# Nanobody design against a Chloroflexota isomerase

A protein surface that mixes charged side chains, apolar patches and exposed loop backbone poses a chemical problem: a binder has to displace water from it without leaving polar groups unpaired. The surface here belongs to 1-(5-phosphoribosyl)-5-[(5-phosphoribosylamino)methylideneamino] imidazole-4-carboxamide isomerase from Chloroflexota, and the binder is a 126-residue nanobody. All structures and binding changes come from a computer model's assessment of predicted interfaces, and none is measured.

Target sequence: MDVIPAIDIRGGRAVRLFQGDYSRETIFADDPIAVARRWAAAGAGLIHVVDLDGARGEGGGNRELIAHIARVMPIPIQVGGGIKSLDAAAAMLGAGVRRIVFGSLAARDPTVIGVAVERWGDQVVVGIDARDGRVAVDGWTQTVDRNAFDLARDLAALGVGRFIFTDIARDGTMSEPNFDAMAAMAAHTFARVIASGGVATVAHVARLRDTGVEGVIVGRALYDGSVDLSEAIEAGRGAPRPTC

Starting nanobody: QVQLVESGGGLVQAGGSLRLSCAVSGRTFDIYKAGWFRQAPGKEREFVATILQSDAIRLYADSVKGRFTISRDTAKNMVFLQMNSLKIEDTALYYCAVQVRVPDDSDPLPRYESYWGQGTQVTVSS

Predicted starting complex, target first:
Amino acid sequence: MDVIPAIDIRGGRAVRLFQGDYSRETIFADDPIAVARRWAAAGAGLIHVVDLDGARGEGGGNRELIAHIARVMPIPIQVGGGIKSLDAAAAMLGAGVRRIVFGSLAARDPTVIGVAVERWGDQVVVGIDARDGRVAVDGWTQTVDRNAFDLARDLAALGVGRFIFTDIARDGTMSEPNFDAMAAMAAHTFARVIASGGVATVAHVARLRDTGVEGVIVGRALYDGSVDLSEAIEAGRGAPRPTC
Amino acid sequence: QVQLVESGGGLVQAGGSLRLSCAVSGRTFDIYKAGWFRQAPGKEREFVATILQSDAIRLYADSVKGRFTISRDTAKNMVFLQMNSLKIEDTALYYCAVQVRVPDDSDPLPRYESYWGQGTQVTVSS
Repeated sequence: MDVIPAIDIRGGRAVRLFQGDYSRETIFADDPIAVARRWAAAGAGLIHVVDLDGARGEGGGNRELIAHIARVMPIPIQVGGGIKSLDAAAAMLGAGVRRIVFGSLAARDPTVIGVAVERWGDQVVVGIDARDGRVAVDGWTQTVDRNAFDLARDLAALGVGRFIFTDIARDGTMSEPNFDAMAAMAAHTFARVIASGGVATVAHVARLRDTGVEGVIVGRALYDGSVDLSEAIEAGRGAPRPTC
Repeated sequence: QVQLVESGGGLVQAGGSLRLSCAVSGRTFDIYKAGWFRQAPGKEREFVATILQSDAIRLYADSVKGRFTISRDTAKNMVFLQMNSLKIEDTALYYCAVQVRVPDDSDPLPRYESYWGQGTQVTVSS
């Protein structure tokens, strides 16, 4: 199981939000590239980057920065937030981003996602963010009357091979992941699922391994030091810790 | 060039049993995920069972839990679905699916390829 550190970018800075609440921002670092290098040095094989300005619909001022991160980093990145068209996705992939995460577009227009999958295959990821099992869109400011599992099944039928599933109630809370929901999502689709939300300890990472998810995104716990990324990566593999 | 061939379907009375088999041929060294899905006429394809990576993780739809058992024989590249206490509602075309991990020494990320069979019909009569 992959352990994927997250970098949330707002106004060109690495930040943390509590439950996606933009009014509850903590600025972590002025230089997201320095954060990305730190996570790569800790042994990460992939970095999850979120453009919070794009996700809120406030424009794409971070796109050049994200493209630069993709070019200078020795490991791949995947990018979400504000990817509202095939042209926007093509621009990011052309800049060297490895995976594109579609959010609200996938919930609103699944046909476009079918085209994206036909064009880019395994580089397409769909983010499904849910509050009480209902899909949330537009940076979690709105919910739609749609079951998250039904959306995932429909998109998998269009050929989507990978999902990020976020339980919004758990995101940034440091409580615990929704293990049962992650296991159910992994079983419900014949696609790969990346869990997101609620990781507070290395034990949570080990528990997620048993749900059948491909990976887990870890955010807040890395920045406040509650989880050591190298230890989490080892827990995701299930290997004994090295003694020397 | 991975091919899946399902077998073991047929007509069975309610309360009976069937065992579905899925033969996987071609490049199959790293089956990450195997599963069974079904589709009744006029309905969407639905999840039945999945067996993951270590064979220790087996997941079932609520409608089949306790009646169906998924298994695989890695040495023979076979995937099985044991179906007991069959109901009329289990009547469907049953599809096998696998996800294969593709080795790539030049890529730090794992790549996966998904393959589906053509399906085998299961018909449960009263």

Numbering runs sequentially along each chain, without an antibody scheme. Every round changes the template, meaning the best design so far, and is judged against it.

## CDR3 and neighbouring CDR2

Round 1 makes P103Y and S114N in CDR3. Neither Pro103 nor Ser114 has contacts to assign, because the model cannot place the starting nanobody reliably. When binding is assessed, the variant is predicted to bind more strongly, and it becomes the template. Tyr103 rests against target Arg241, while Asn114 just grazes target Phe190. The larger side chains may offer more surface for docking, but their contributions cannot be separated.

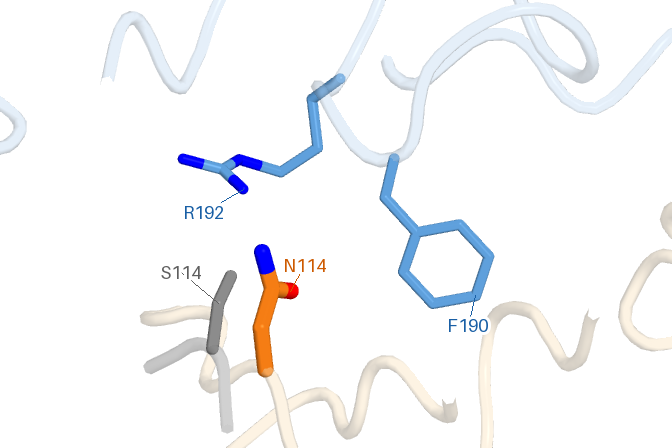
S114N near target Phe190 and Arg192, with the old side chain in gray, the new one in orange and target residues in blue. These views use one predicted model apiece and draw its polar contacts as dashes; the discussion ignores those that don't recur across predictions.

Round 2 pairs L59F in CDR2 with Y112I in CDR3. Leu59 lies against target Ala187, and Tyr112 against target Arg192 and Glu214. The mutant's predicted binding is greatly diminished, and it has no dependable placement. Phenylalanine may crowd the helix carrying Ala187, or isoleucine may lack the reach and flat face of tyrosine. Either change could be responsible.

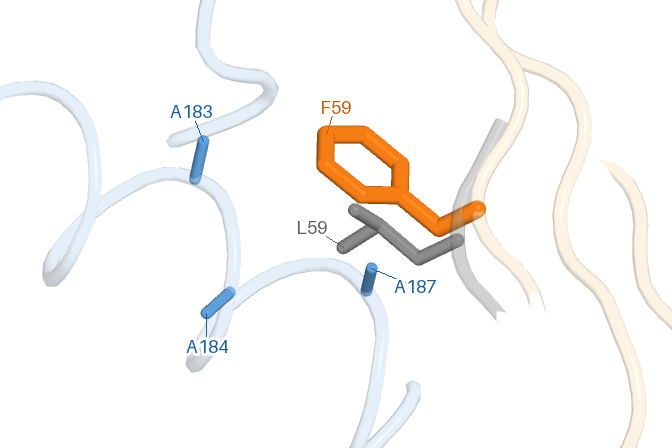
L59F beside target Ala183, Ala184 and Ala187.

Round 3 makes P108R in CDR3, where Pro108 has no consistent contact with the target. The computed call is much worse, with the docking left uncertain. No lost contact explains this. Proline restricts the backbone, so it may hold the loop in a useful shape that a flexible, charged arginine does not.

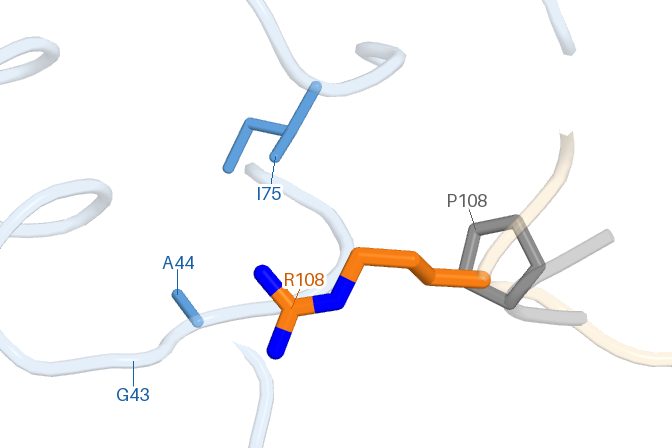
P108R with target Gly43, Ala44 and Ile75.

Round 4 combines Q53L in CDR2 with L109D in CDR3. Gln53 only brushes target Pro242, whereas Leu109 nestles against target Leu46, Pro76 and Arg98. Carrying both changes, the nanobody is expected to be a far weaker binder, and no reliable complex emerges. Placing a carboxylate on a largely apolar patch is the likelier cause, even with an arginine nearby, although L109D is not tested alone.

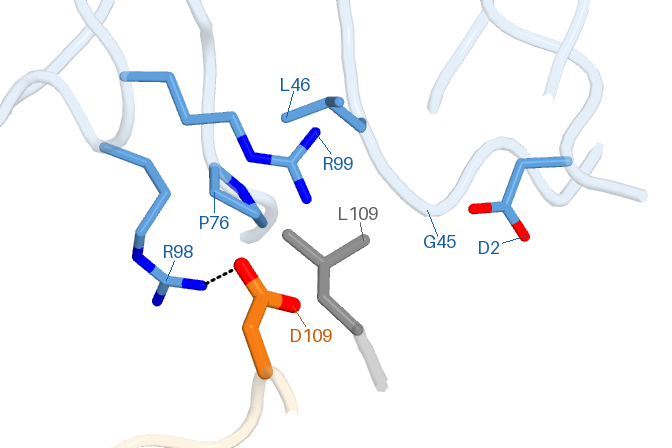
L109D among target Asp2, Gly45, Leu46, Pro76, Arg98 and Arg99.

Round 5 makes P110S, at a CDR3 proline that has no lasting target contact. The model reports essentially unaltered binding, so the template keeps Pro110. Ser110 hydrogen bonds to target Asp2 through both backbone and side chain, and the nanobody shifts. Binder Tyr32, Leu52 and Pro108 now touch target Gly212, Thr211 and Gly45 respectively, while binder Leu109 leaves target Arg98. The new bonds may do little more than replace those made with water.

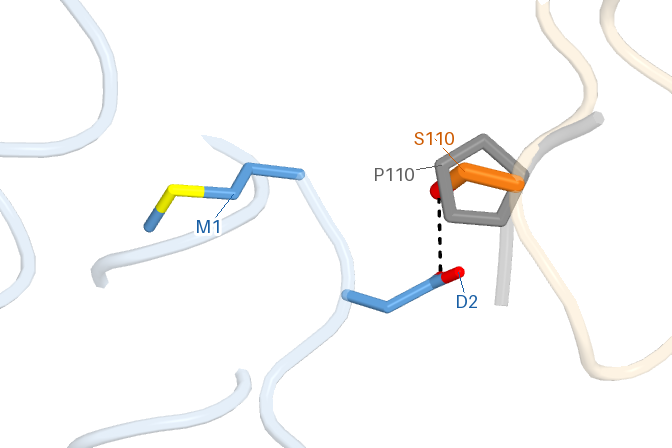
P110S near target Met1 and Asp2, with the old binder laid onto the new pose.

Round 6 makes Y112E, replacing the ring that lies against target Arg192 and Glu214. This variant is predicted to bind far less strongly than the template, and its position cannot be settled. Glutamate could in principle pair with Arg192, but it gives up the ring's packing surface and probably brings negative charge close to Glu214.

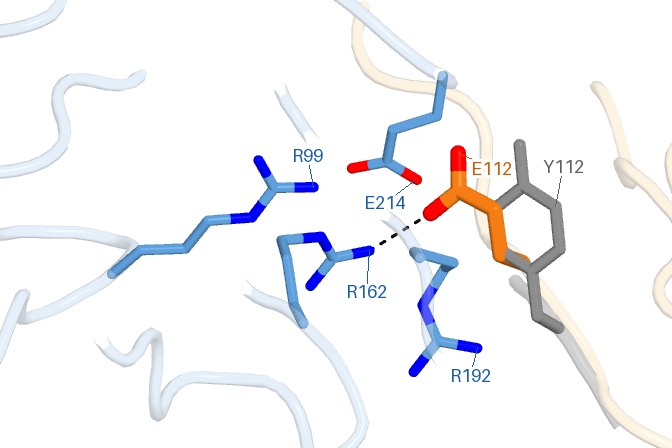
Y112E with target Arg99, Arg162, Arg192 and Glu214.

## CDR1, CDR2 and the flanks of CDR3

Round 7 introduces D30F in CDR1 and I57Y in CDR2. Asp30 makes glancing contact with target Pro242, and Ile57 sits against target Asp210 and Thr211. Modelled binding is diminished in the mutant, which lacks a trustworthy pose. Tyrosine may be too long for the space that isoleucine fills, though the exposed phenylalanine could also contribute.

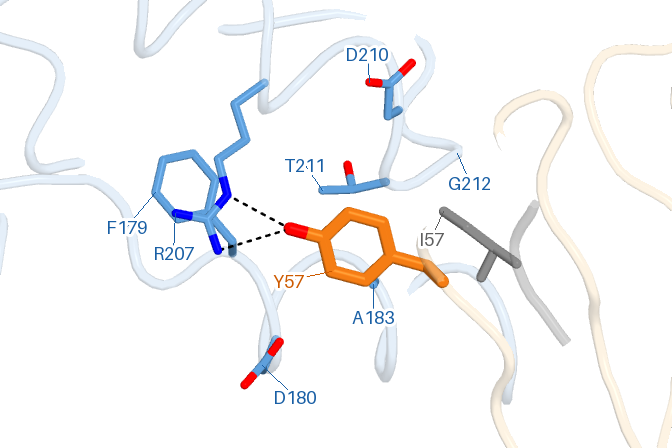
I57Y with target Phe179, Asp180, Ala183, Arg207, Asp210, Thr211 and Gly212.

Round 8 makes Q53W, at the CDR2 glutamine that skims target Pro242. The predicted call is no real difference, and the change is not kept. Trp53 finds no regular partner. Elsewhere, binder Phe47 meets target His188 and binder Thr50 meets target Phe190, while binder Tyr32 loses a hydrogen bond to the backbone of target Gly212. Position 53 seems peripheral, and its tolerance of a large ring adds to the suspicion of L109D in round 4.

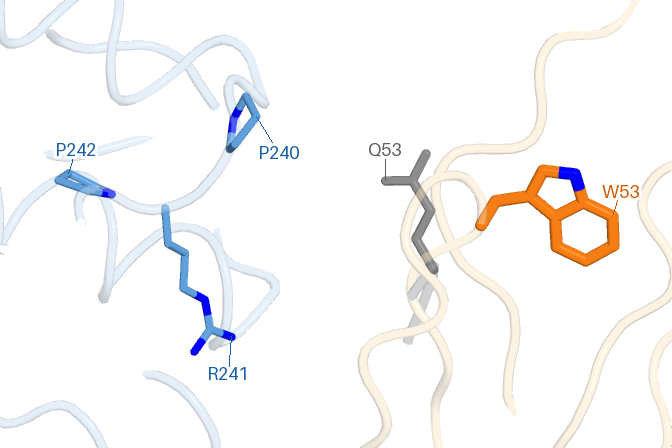
Q53W beside target Pro240, Arg241 and Pro242.

Round 9 makes Y112D, again removing the tyrosine that covers target Arg192 and Glu214. With aspartate there, the nanobody is probably a weaker binder, according to the model, and its docking is unresolved. Lost packing and a like charge near Glu214 are plausible reasons, as with glutamate. The contacts do not explain why the shorter acid costs less.

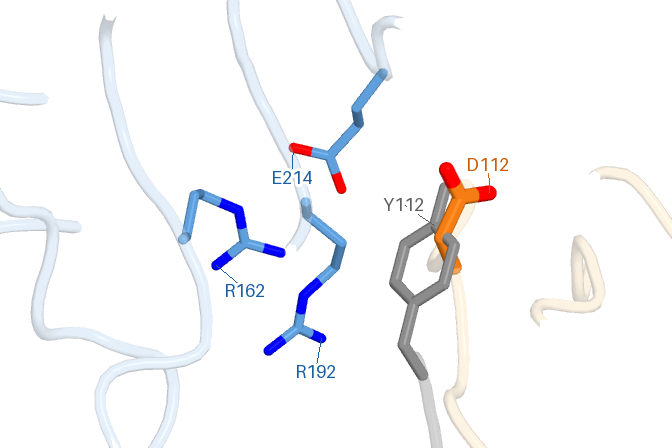
Y112D with target Arg162, Arg192 and Glu214.

Round 10 makes Q99P near the start of CDR3. Gln99 leans on target Phe190 and hydrogen bonds to its backbone. The model returns severely impaired binding and no firm placement. Proline cannot donate a hydrogen bond and may also distort the base of the loop, so both the contact and its support are probably lost.

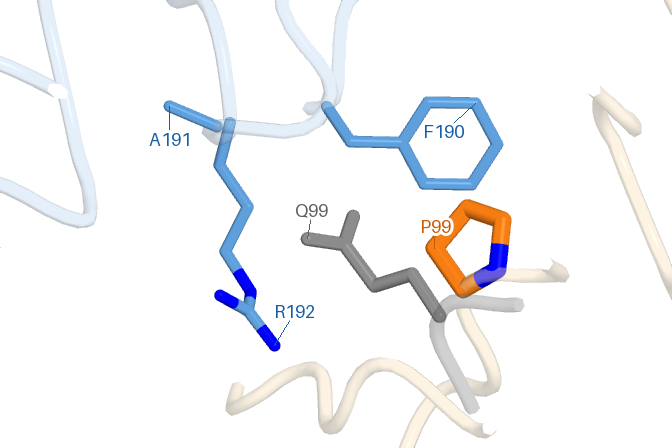
Q99P beside target Phe190, Ala191 and Arg192.

Round 11 makes F29L in CDR1, where Phe29 has no persistent target contact. The variant is computed to bind more strongly and takes over as the template. Leu29 has no persistent contact either, but others rearrange. Target Arg192 gains packing from binder Tyr32 and a hydrogen bond from binder Gln99. Binder Tyr32 and Lys33 lose hydrogen bonds to the backbone of target Gly212 and Ala186 respectively, and binder Leu109 leaves target Leu46. The effect looks indirect, perhaps because the smaller side chain lets CDR1 settle differently.

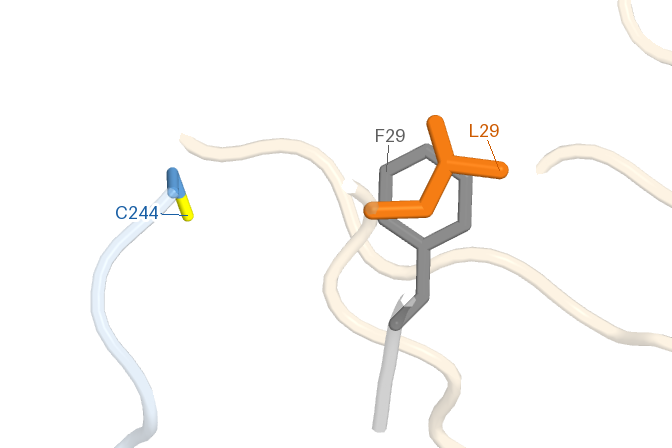
F29L with target Cys244.

Round 12 makes P108R on the new template, in which Pro108 rests on target Pro76. Predicted binding is sharply diminished, and the mutant cannot be docked with confidence. Arginine would disrupt a compact apolar contact here. Since the loss also appears in round 3, without that contact, loop shape or poor accommodation of arginine is the better shared explanation.

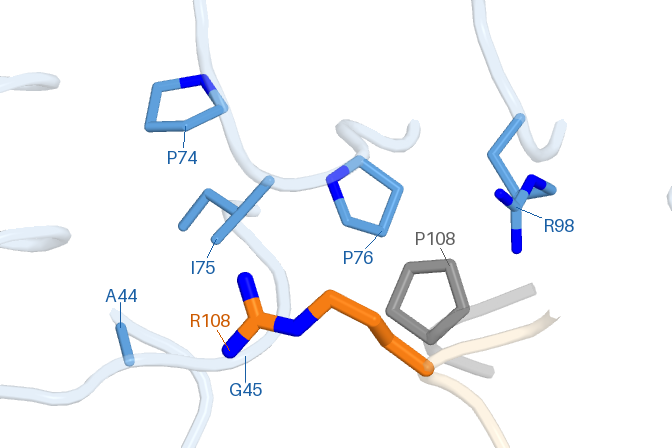
P108R with target Ala44, Gly45, Pro74, Ile75, Pro76 and Arg98.

## The surface around target Phe190

Round 13 makes K33L and G35I in CDR1. Lys33 lies along target Phe190 and hydrogen bonds to the backbone of target Ala191, while Gly35 lightly touches Phe190. The computed call is much worse, with no credible pose. Leucine has no side-chain donor to replace lysine's, and isoleucine may fill space that the target ring needs. The pair does not reveal which matters more.

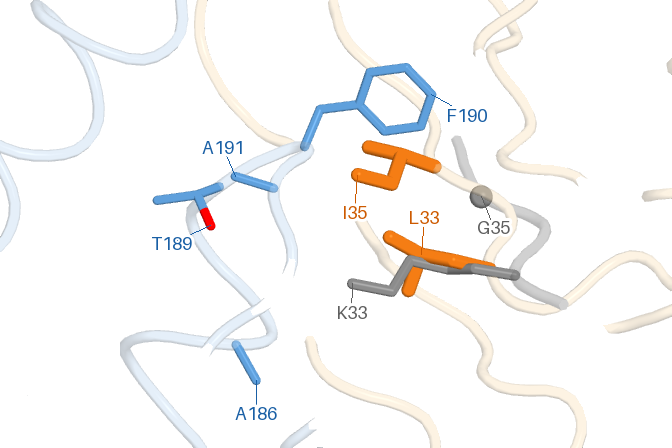
K33L and G35I with target Ala186, Thr189, Phe190 and Ala191.

Round 14 combines A97F and Y112K in CDR3. Ala97 touches target Phe190, while Tyr112 lies against target Arg192 and hydrogen bonds to target Glu214. With these changes the nanobody is expected to be a much weaker binder, and its placement becomes doubtful. A second ring may crowd Phe190, and lysine, though opposite in charge to Glu214, offers no flat face to Arg192. Neither effect is isolated.

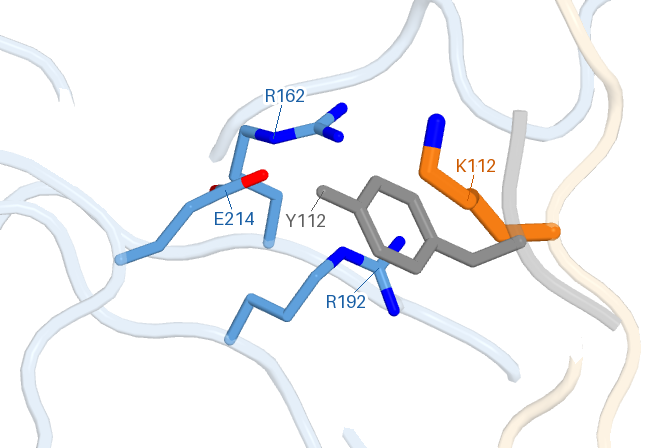
Y112K with target Arg162, Arg192 and Glu214, the variant laid onto the earlier design's pose.

Round 15 makes Y112R, replacing the same tyrosine against target Arg192 and Glu214. The model gives about unaltered binding, and the template keeps Tyr112. In a shifted pose, Arg112 packs against both residues and hydrogen bonds to Arg192 through its own backbone. Binder Tyr32 and Lys33 gain hydrogen bonds to the backbone of target Val213 and Ala186 respectively, and binder Leu52 reaches target Thr211. In exchange, Tyr32 leaves Arg192, and binder Gln99 loses its bonds to Arg192 and the Phe190 backbone. Arginine's long, flat-ended side chain may stand in for tyrosine in a way the acids cannot.

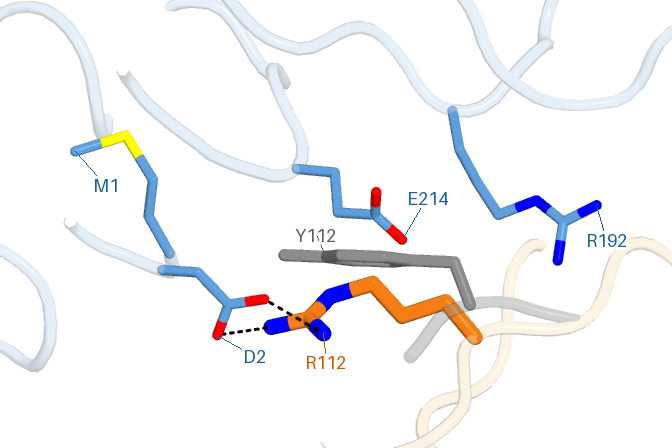
Y112R with target Met1, Asp2, Arg192 and Glu214, the old binder laid onto the new pose.

Round 16 makes L59D in CDR2, where Leu59 lies against target Ala186 and Ala187. The variant is predicted to bind far more strongly and becomes the template. Asp59 forms a salt bridge with target Arg153, hydrogen bonds to target His188, and packs against His188 and Ala187. As the nanobody shifts, binder Tyr32 gains hydrogen bonds to the backbone of target Gly212 and Glu214, and binder Lys33 to that of Ala186. Binder Phe47 leaves Ala187, binder Leu109 leaves target Arg98, and binder Gln99 loses its bond to target Arg192. A short acid probably suits this spot because it engages polar partners that leucine and phenylalanine cannot bond with.

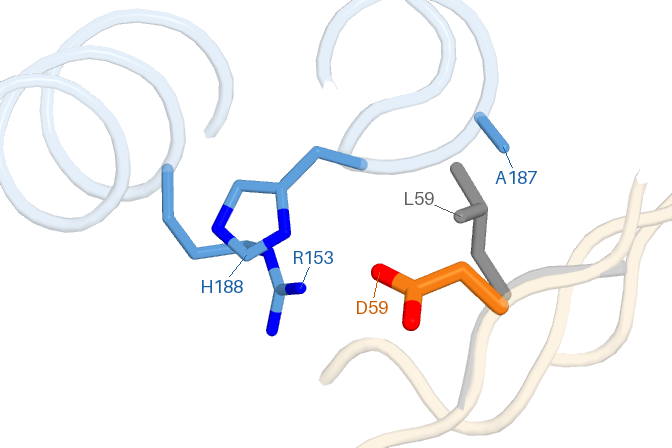
L59D with target Arg153, Ala187 and His188, the old binder laid onto the new pose.

## What the target wants

The best design carries F29L, L59D, P103Y and S114N. It has a confidently modelled interface and is predicted to bind far more strongly than the starting nanobody.

Final nanobody: QVQLVESGGGLVQAGGSLRLSCAVSGRTLDIYKAGWFRQAPGKEREFVATILQSDAIRDYADSVKGRFTISRDTAKNMVFLQMNSLKIEDTALYYCAVQVRVYDDSDPLPRYENYWGQGTQVTVSS

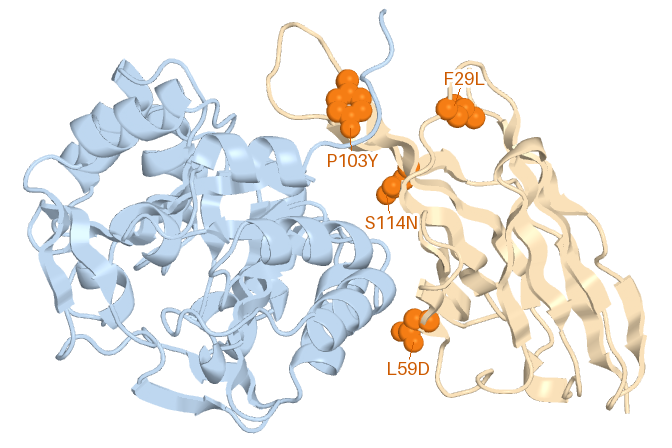
The whole final complex, with the target in pale blue, the binder in pale orange and side chains that differ from the start as orange spheres.

The predictions favor a close fit around target Phe190, supplied by binder Lys33, Phe37, Ala97, Gln99 and Asn114. They also favor hydrogen-bond donors facing the nearby target backbone: Lys33 reaches Ala186, Thr189 and Ala191, Gln99 reaches Phe190, and Tyr32 reaches Gly212 and Glu214.

Toward the edges, the favored design places a short acid at binder position 59, facing target Arg153 and His188, and pairs binder Asp107 with target Arg98. Position 112 suits a long, flat side chain against target Arg192 and Glu214, either tyrosine or arginine. Apolar Pro108 and Leu109 cover the patch around target Pro76, and Ile57 meets target Thr211. Leucine is preferred to phenylalanine at 29, apparently indirectly, while Tyr103 has no established contact in the final complex.

The predictions argue against acids at 112, proline at 99 and arginine at 108. On the weaker evidence of paired changes, they also discourage extra bulk at 35, 57 and 97, removing the donor at 33, and an acid at 109. Tryptophan at 53 and serine at 110 are tolerated but bring no predicted gain.